# Antibody Fv mutants against the ABM domain of Listeria monocytogenes serovar 1/2a heme-degrading monooxygenase

Target: VVVFEYIHLRDEEIPIFLQMYQRASLHFSETPGLQSTKLTKAMNMNKFLIISFWDSEVFFHDWKKSPLSKEITNIMRKNNTQSGFSHE

Starting Fv, numbered sequentially along each chain: VH: QVQLQQWGAGLLKPSETLSLTCAVYGGSLSSSIWSWIRQPPGKGLEWIGEIFLGRFPNYNPSLKSRVTMSVDTSKNQFSLKVSSVTAADTAVYFCARYDFTIRSLSVWGKGTTVTVSS VL: QSVLTQPPSASGTPGQRVSISCSGSSSNIGSSDVWWYQQLPGTAPKLLIFANNQRPSGVPDRFSGSKSGTSASLAISGLRSEDEADYYCAAFDNSLKMVVFGTGTKVTVL

Folding the sequences together gives this model.
Amino acid sequence: VVVFEYIHLRDEEIPIFLQMYQRASLHFSETPGLQSTKLTKAMNMNKFLIISFWDSEVFFHDWKKSPLSKEITNIMRKNNTQSGFSHE
Amino acid sequence: QVQLQQWGAGLLKPSETLSLTCAVYGGSLSSSIWSWIRQPPGKGLEWIGEIFLGRFPNYNPSLKSRVTMSVDTSKNQFSLKVSSVTAADTAVYFCARYDFTIRSLSVWGKGTTVTVSS
Amino acid sequence: QSVLTQPPSASGTPGQRVSISCSGSSSNIGSSDVWWYQQLPGTAPKLLIFANNQRPSGVPDRFSGSKSGTSASLAISGLRSEDEADYYCAAFDNSLKMVVFGTGTKVTVL
Repeated sequence: VVVFEYIHLRDEEIPIFLQMYQRASLHFSETPGLQSTKLTKAMNMNKFLIISFWDSEVFFHDWKKSPLSKEITNIMRKNNTQSGFSHE
Repeated sequence: QVQLQQWGAGLLKPSETLSLTCAVYGGSLSSSIWSWIRQPPGKGLEWIGEIFLGRFPNYNPSLKSRVTMSVDTSKNQFSLKVSSVTAADTAVYFCARYDFTIRSLSVWGKGTTVTVSS
Repeated sequence: QSVLTQPPSASGTPGQRVSISCSGSSSNIGSSDVWWYQQLPGTAPKLLIFANNQRPSGVPDRFSGSKSGTSASLAISGLRSEDEADYYCAAFDNSLKMVVFGTGTKVTVL
């Protein structure tokens, strides 16, 4: 299963997000069902795309409930007024 | 302003466990990265490890087998344990806060001197 | 352990310019921001430069930083006796997944 998560950030939010994602990514190897994940940036835009590959949809939904995923989301909400993300 | 106060036992025998605590004032453990760094007498700084958002530890690979960091959220404190100490663990130990906006360790405790007898 | 190399010492007379190099690699300085610390004897390190060349509030503008490739430099212009201290560079190393510090430089005035 492939999941796409879209993130739009203001210029001042980008360094904070990249730092949080870098640190969170150190813990991704311990995530059940995660095969791989990649952060990409749209050129000339403040848009990011996370592409992740999961053994099944159930593993992705369990990830979204996990403490690490929730803390990333909470920090983004606390530090962003114009950012959001979605998945397919 | 975030302020850090640290304490712990200063004199240990070989094989004992080093235990240090850092109290955080003016900030939340869940909103930052909290670190321990040490400096042996007359030598440079060595990063020991950090706890990301007060929950997710990451340790210096050379120390990982002997190091544990923990958090007490009710007291807004984080702690360091180093097991099986030797004279090589004699150092000044600092706690510090990593600030995401400036991407550096910006606030430091005053340090705790730990001596491991021979 | 330290993977960032600095000269062990640097010296100058009052009013001179002193530069301190910090040599790293693509896994640290080449891919991460550099920051610098001043450490007076018996005290905790004090943040002097962050984001390669930015000064925190209260740091005099005679301190400046730069970065090129896998190396960084701290410059002290108008050297004063109170600048006598140890100076450390630092960066996150993406290969080791940890913060690494430079070997340290003792600056002597006179």

All structures and effects described here were computed predictions, not measurements.

## The heavy-chain CDR2 face and its neighbors

Mutant 1 carried heavy-chain Phe52→Arg/Arg55→Phe/Pro57→Thr/Tyr98→Asp. On the target, Phe52 had covered Met20, Arg23, Ala24 and Leu68, Arg55 met Pro67, Pro57 grazed His27, and Tyr98 hydrogen-bonded to Gln19. Given these mutations, the model expected diminished binding. It could not place the Fv reliably, so contacts offered no explanation. The parent, meaning the best design so far, was kept, as it was below unless noted.

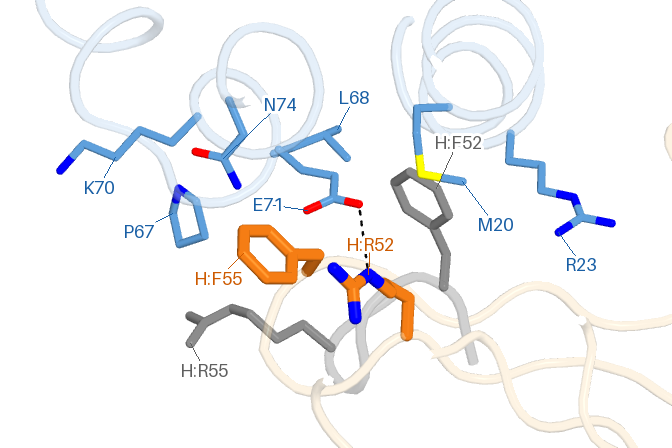
Heavy-chain Phe52→Arg/Arg55→Phe near target Met20, Arg23 and Pro67, with old side chains gray, new ones orange and target residues blue. Dashes in these pictures mark polar contacts in a single prediction; the text goes by what most predictions agree on, which may be fewer bonds.

Mutant 2 paired heavy-chain Leu53→Gly with light-chain Gln54→Lys. Leu53 had rested against target Glu71 and Ile75, while Gln54 lay outside the interface. The predicted interaction was essentially undisturbed. Gly53 only brushed Glu71, suggesting that the leucine was dispensable.

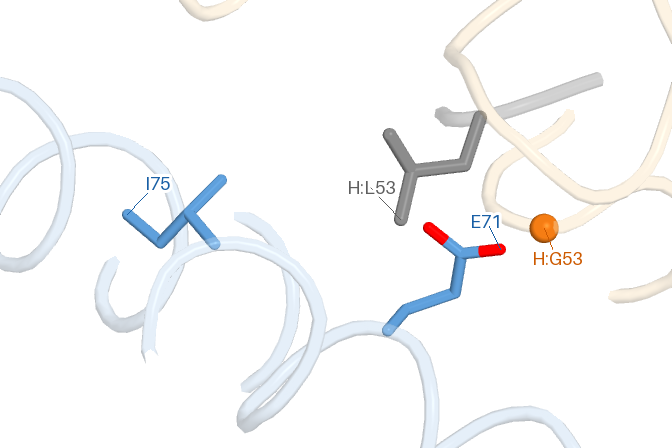
Heavy-chain Leu53→Gly beside target Glu71 and Ile75.

Mutant 3 combined heavy-chain Thr101→Arg with light-chain Ser32→Glu. Thr101 had grazed target Ile16, and Ser32 had no lasting contact. With this pair, predicted binding improved slightly, giving a new parent. Arg101 lay against Ile16, and Glu32 replaced light-chain Asn94 as hydrogen-bond partner of target Gln22. Either could have helped.

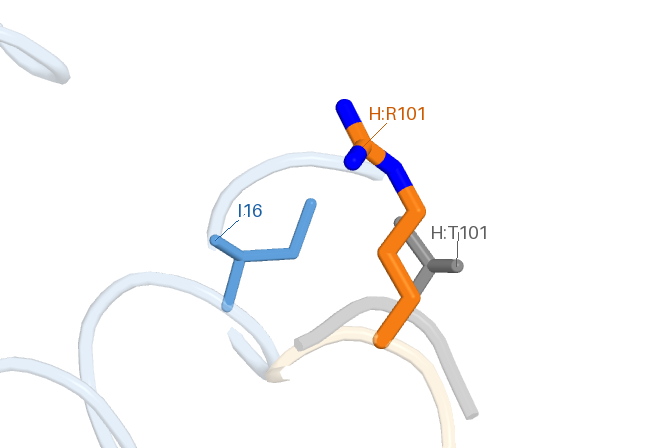
Heavy-chain Thr101→Arg beside target Ile16.

Mutant 4 carried heavy-chain Phe52→Gly/Arg55→Leu/Phe100→Ala and light-chain Phe92→Leu. The phenylalanines had lined the target helix from Gln19 to Leu26, and Arg55 formed a salt bridge with target Glu71. Per the model, the set probably impaired recognition. The Fv shifted, Gly52 lost contact, and Leu55 settled by target His27, Trp63 and Leu68. Losing so much aromatic surface may have unseated it.

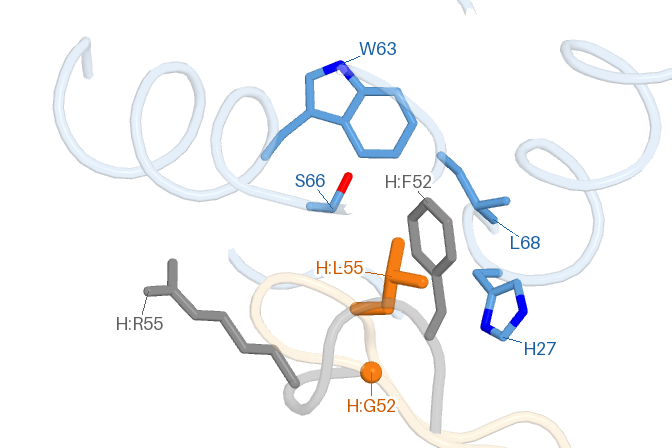
Heavy-chain Arg55→Leu/Phe52→Gly near target His27, Trp63 and Leu68, with the parent overlaid on the new pose.

## The CDR3 loops along the Arg23 helix

Mutant 5 joined heavy-chain Phe100→Ser to light-chain Lys97→Ile. Phe100 had touched target Gln19 and Met20, and Lys97 target Leu26. According to the prediction, the pair made the Fv better at holding the target, and it became the parent. Ile97 spanned target Gln22, Arg23 and Leu26, Ser100 skimmed target Ile16, and the heavy-chain Pro57 backbone hydrogen-bonded to target His27. A branched hydrophobic residue may suit that helix face, though the smaller serine could also have eased the fit.

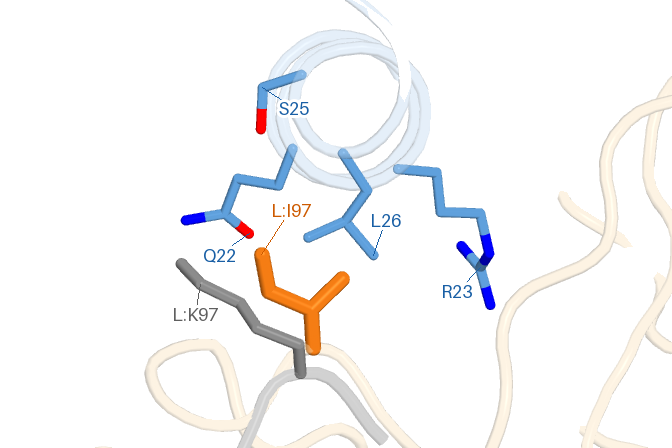
Light-chain Lys97→Ile near target Gln22, Arg23 and Leu26, parent overlaid.

Mutant 6 was heavy-chain Ser30→Arg/Tyr98→Phe. Ser30 had no steady partner, while Tyr98 hydrogen-bonded to target Gln19 and leaned on target Arg23. Given both changes, the model expected weaker binding. Arg30 stayed unengaged, and Phe98, lacking the hydroxyl, only grazed its partners. The lost bond may have mattered in this setting.

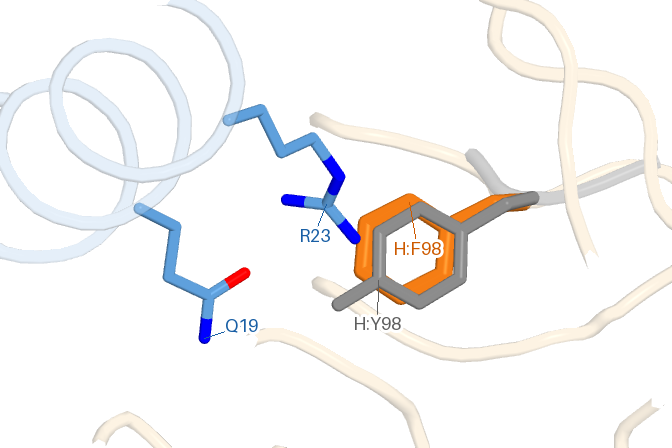
Heavy-chain Tyr98→Phe beside target Gln19 and Arg23.

Mutant 7 was heavy-chain Leu53→Arg/Phe56→Leu/Ser100→Trp/Arg103→Ile. On the target, Leu53 had met Leu68 and Glu71, Phe56 covered His27 and Leu68, Ser100 skimmed Ile16, and Arg103 lay along Pro15, Ile16 and Gln19. Due to these mutations, the modelled interaction was severely undermined. Arg53 formed a salt bridge with Glu71 but approached the like-charged target Lys78, Trp100 reached target Ile75, and Ile103 kept only faint contacts. Repulsion, bulk and lost packing were all plausible causes.

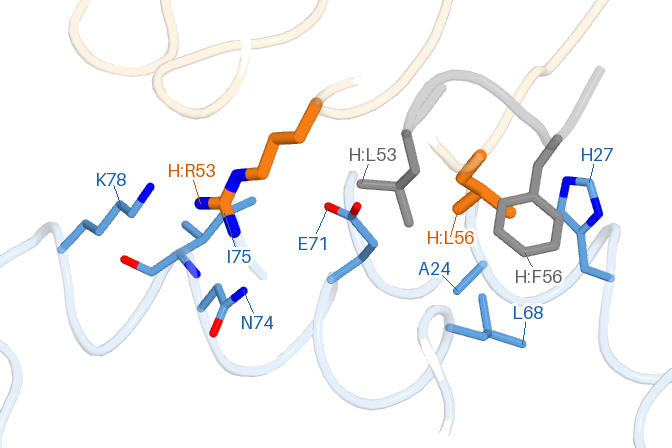
Heavy-chain Leu53→Arg/Phe56→Leu near target His27, Leu68, Glu71 and Lys78.

Mutant 8 paired heavy-chain Arg103→Gln with light-chain Ile97→Lys, changing the residues over target Pro15, Ile16 and Gln19 and over target Gln22, Arg23 and Leu26, respectively. With them, predicted binding weakened greatly. Gln103 hardly reached the helix, Lys97 kept only Leu26, and heavy-chain hydrogen bonds to target His27 disappeared. Both ends of the helix had apparently loosened.

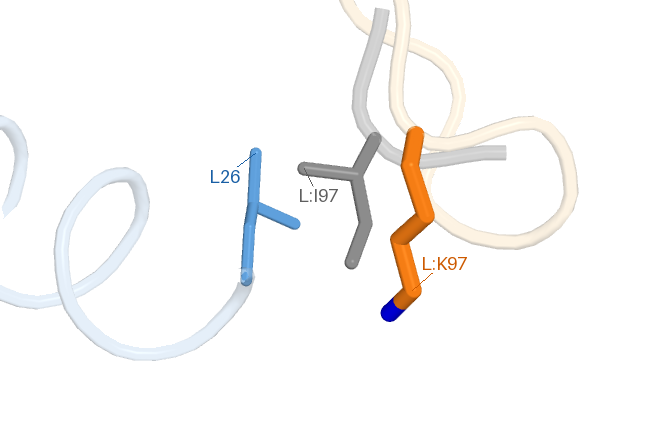
Light-chain Ile97→Lys beside target Leu26, parent overlaid.

Mutant 9 combined heavy-chain Arg103→Glu, at the target's Pro15 end of the helix, with light-chain Glu32→Ser, where glutamate had hydrogen-bonded to target Gln19. Per the model, this probably impaired recognition slightly. Ser32 lost that bond, but Glu103 bonded to the target Ile16 backbone, perhaps partly compensating.

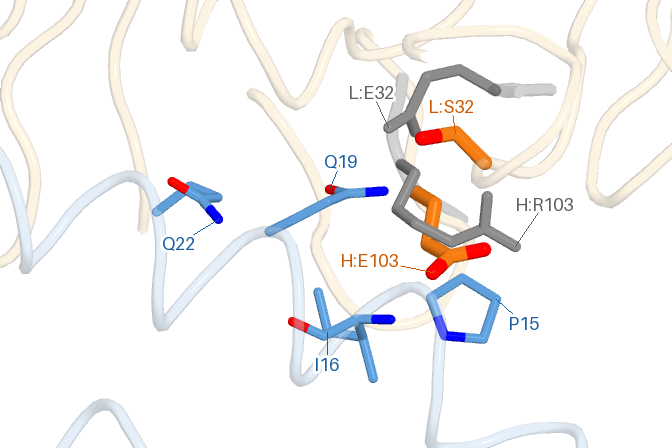
Heavy-chain Arg103→Glu and light-chain Glu32→Ser near target Ile16 and Gln19.

Mutant 10 joined heavy-chain Tyr98→Phe to light-chain Ile97→Lys. Both old residues had touched target Arg23, and Tyr98 bonded to target Gln19. According to the prediction, the pair made the Fv worse at holding the target. Phe98 met Gln19 without a hydrogen bond and Lys97 retained only target Leu26, so reduced coverage of Arg23 may have contributed.

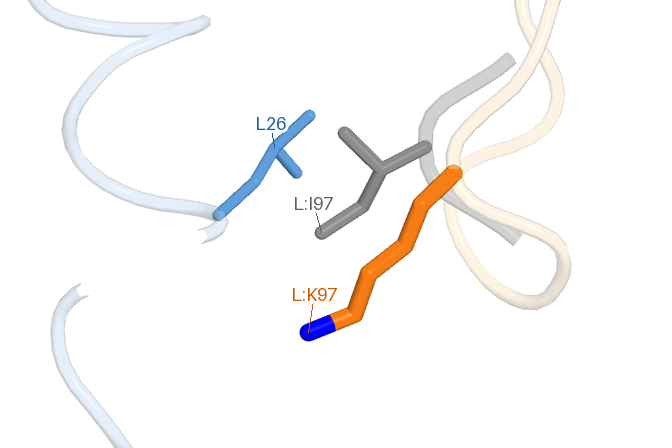
Light-chain Ile97→Lys against target Leu26, parent overlaid.

Mutant 11 carried heavy-chain Arg103→His and light-chain Glu32→Gln. Arg103 had covered target Pro15, Ile16 and Gln19, and Glu32 bonded to Gln19. Given these mutations, the model expected roughly unaltered binding. His103 kept only Ile16, while Gln32 bonded to Gln19 and the Pro15 backbone, possibly filling in for the arginine.

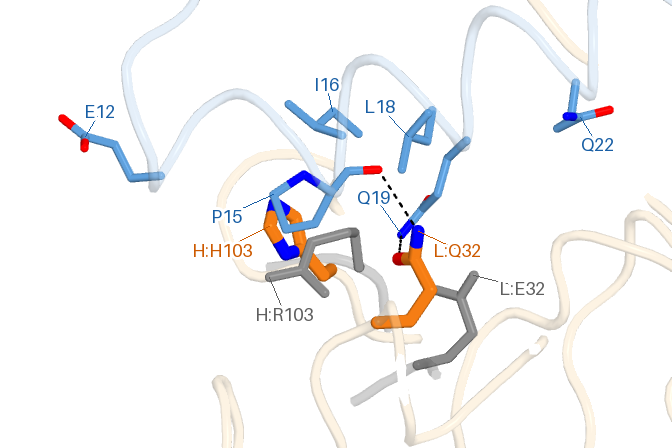
Heavy-chain Arg103→His and light-chain Glu32→Gln near target Pro15, Ile16 and Gln19.

Mutant 12 combined heavy-chain Tyr98→Phe/Arg103→Lys with light-chain Asn94→Lys/Ile97→Lys. The old residues had lined the target helix from Pro15 to Leu26, Asn94 only grazing target Gln22. The computed interaction was largely undisturbed. The Fv shifted, Phe98 and Lys103 met target Gln19, and Lys97 hydrogen-bonded to the Leu26 backbone. The new pose may explain why changes shared with mutant 10 were tolerated.

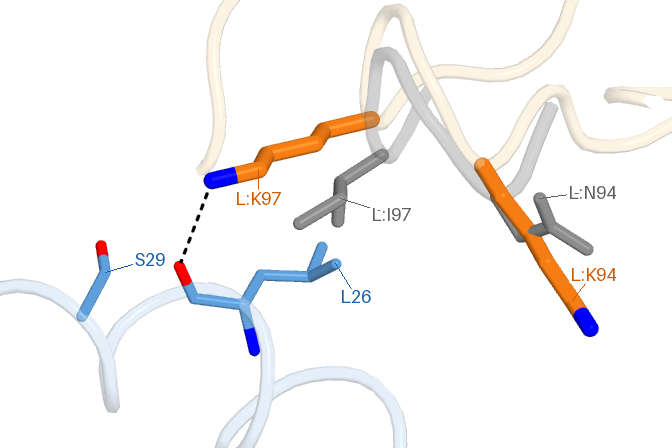
Light-chain Ile97→Lys/Asn94→Lys near target Leu26 and Ser29, parent overlaid.

## Around target Met20 and Leu68

Mutant 13 paired heavy-chain Ile33→Phe with light-chain Asn94→His. Ile33 had touched target Arg23, and Asn94 brushed target Gln22. With this pair, predicted binding held steady. Phe33 added target Met20 and His94 hydrogen-bonded to Gln22, gains perhaps offset by heavy-chain Phe52 leaving target Ala24 and heavy-chain Tyr98 leaving Arg23.

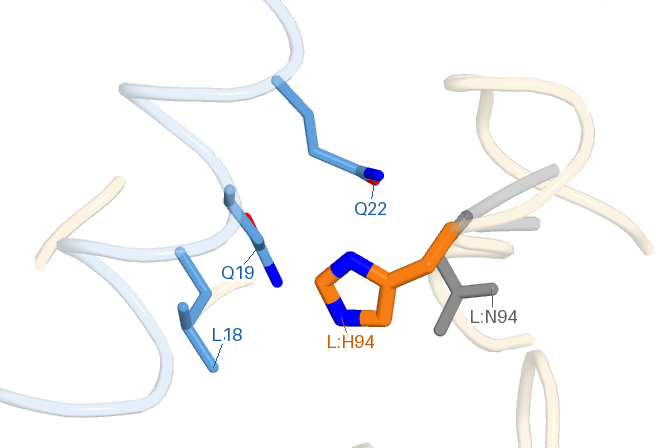
Light-chain Asn94→His beside target Leu18, Gln19 and Gln22.

Mutant 14 was heavy-chain Ile33→Leu/Leu53→Met. Ile33 had met target Arg23, and Leu53 target Leu68 and Glu71. Per the model, the pair probably impaired recognition. Leu33 added target Met20, and Met53 exchanged Leu68 for target Pro67. Heavy-chain Asn58 lost its hydrogen bond to target His27, a possible cause.

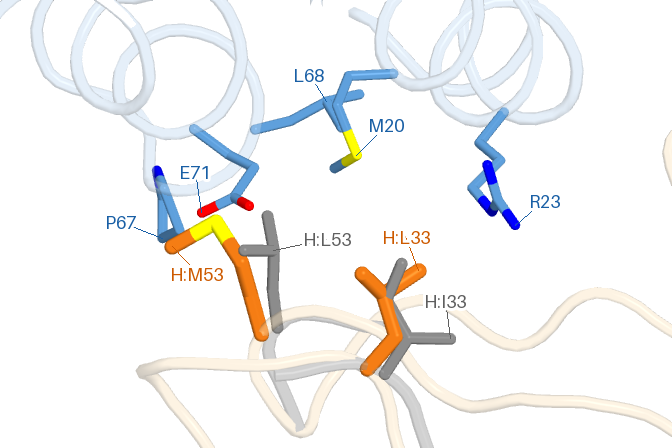
Heavy-chain Leu53→Met/Ile33→Leu near target Met20, Arg23, Pro67 and Glu71.

Mutant 15 was heavy-chain Ile33→Trp/Phe52→Trp. Both old residues had touched target Arg23, and Phe52 also target Met20, Ala24, His27 and Leu68. According to the prediction, the tryptophans made the Fv worse at holding the target. Trp33 gained Met20, but Trp52 left Arg23 and His27 for target Glu71, suggesting that the larger rings fitted poorly together.

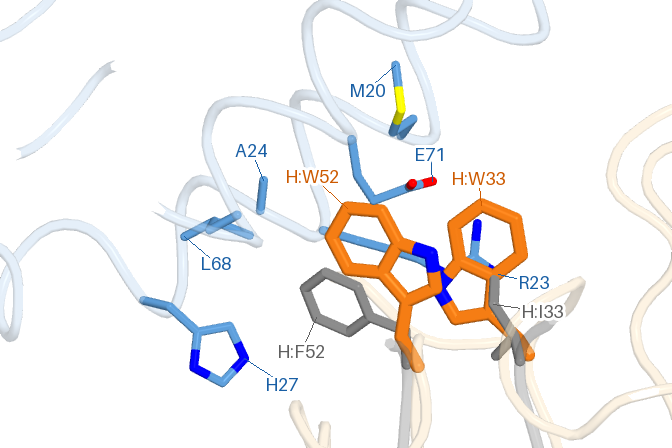
Heavy-chain Phe52→Trp/Ile33→Trp near target Met20, Arg23, His27 and Leu68.

Mutant 16 carried heavy-chain Ser32→Gly/Leu53→Gly/Tyr98→Phe and light-chain Asn94→Lys. On the target, Ser32 had no partner, Leu53 met Leu68 and Glu71, Tyr98 bonded to Gln19, and Asn94 grazed Gln22. Given this set, the model expected improved binding, and it became the parent. None of the new residues made firm contact, but heavy-chain Phe52, Phe56 and Asn58 gained target Glu71, Pro67 and the Arg23 backbone, respectively. The glycines may have let heavy-chain CDR2 settle closer, though no mutation was isolated.

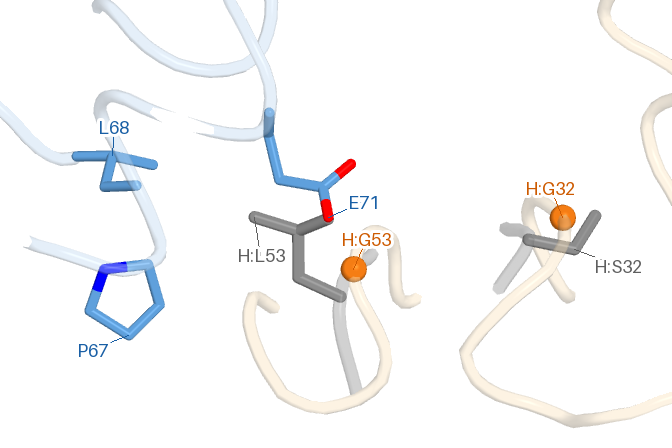
Heavy-chain Leu53→Gly/Ser32→Gly near target Pro67, Leu68 and Glu71.

Mutant 17 was heavy-chain Phe56→Ala/Ser100→Tyr. Phe56 had covered target His27, Pro67 and Leu68, and Ser100 touched target Ile16. Due to these mutations, the modelled interaction was undermined. Ala56 kept only His27, while Tyr100 hydrogen-bonded to target Asn74. Either the missing ring or the added bulk could have been responsible.

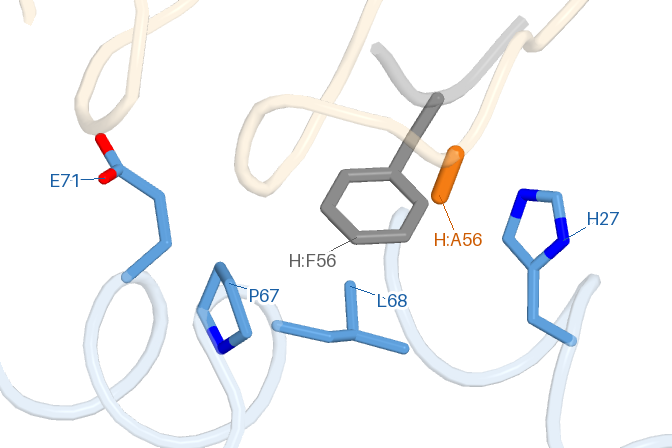
Heavy-chain Phe56→Ala beside target His27, Pro67 and Leu68.

## Heavy-chain CDR3 near target Gln19

Mutant 18 was heavy-chain Phe98→Tyr/Ile102→Pro. Phe98 had skimmed target Gln19 and Arg23, and Ile102 had no lasting contact. With both, predicted binding held steady. Tyr98 restored the Gln19 hydrogen bond, whose value therefore seemed to depend on its surroundings.

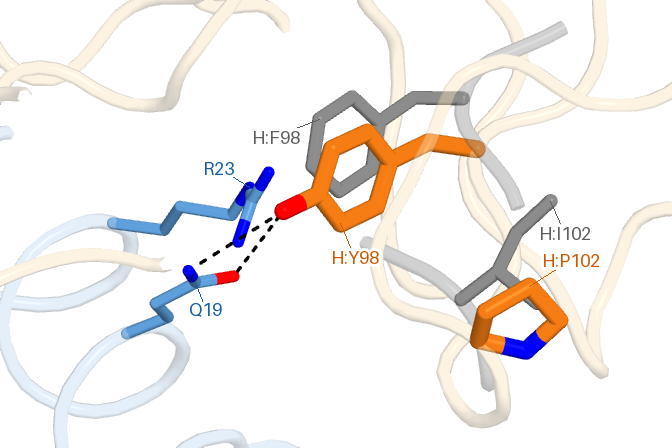
Heavy-chain Phe98→Tyr/Ile102→Pro with target Gln19 and Arg23.

Mutant 19 placed heavy-chain Arg103→Gln and light-chain Ile97→Lys on the current parent, where the old residues still covered the target helix's Pro15 and Leu26 ends. Per the model, this probably impaired recognition severely. Gln103 retained only target Gln19, now with a hydrogen bond, and Lys97 only Leu26. As in mutant 8, lost packing was the likely cause, with each mutation's share unresolved.

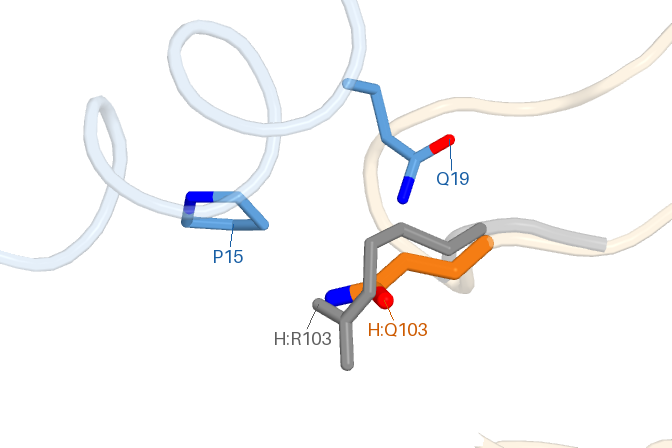
Heavy-chain Arg103→Gln near target Pro15 and Gln19, parent overlaid.

## The whole interface

Mutant 16 was the best overall, predicted to bind far better than the start, with moderate confidence in its interface. It carried heavy-chain Ser32→Gly/Leu53→Gly/Tyr98→Phe/Phe100→Ser/Thr101→Arg and light-chain Ser32→Glu/Asn94→Lys/Lys97→Ile.

Final Fv: VH: QVQLQQWGAGLLKPSETLSLTCAVYGGSLSSGIWSWIRQPPGKGLEWIGEIFGGRFPNYNPSLKSRVTMSVDTSKNQFSLKVSSVTAADTAVYFCARFDSRIRSLSVWGKGTTVTVSS VL: QSVLTQPPSASGTPGQRVSISCSGSSSNIGSEDVWWYQQLPGTAPKLLIFANNQRPSGVPDRFSGSKSGTSASLAISGLRSEDEADYYCAAFDKSLIMVVFGTGTKVTVL

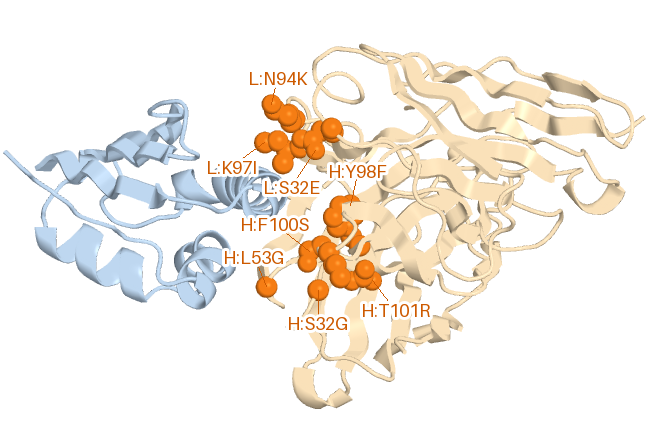
The final complex, with the target pale blue, the Fv pale orange and side chains differing from the start as orange spheres.

The predictions favored phenylalanines at heavy-chain 52 and 56, bridging the target's His27 and Leu68 helices, with little need for a side chain at 53. They favored surrounding target Arg23 with a salt bridge from heavy-chain Glu50 and hydrophobic packing from heavy-chain Ile33 and light-chain Phe92 and Ile97. They also favored a small serine at heavy-chain 100, a long arginine at heavy-chain 103 along target Pro15, Ile16 and Gln19, and hydrogen bonds from heavy-chain Pro57 and Asn58 to target His27.

Because mutations always came in groups, the cautions applied to combinations. The predictions disfavored sets that replaced heavy-chain Phe52 or Phe56, put a large aromatic at heavy-chain 100, or paired heavy-chain Gln103 with light-chain Lys97.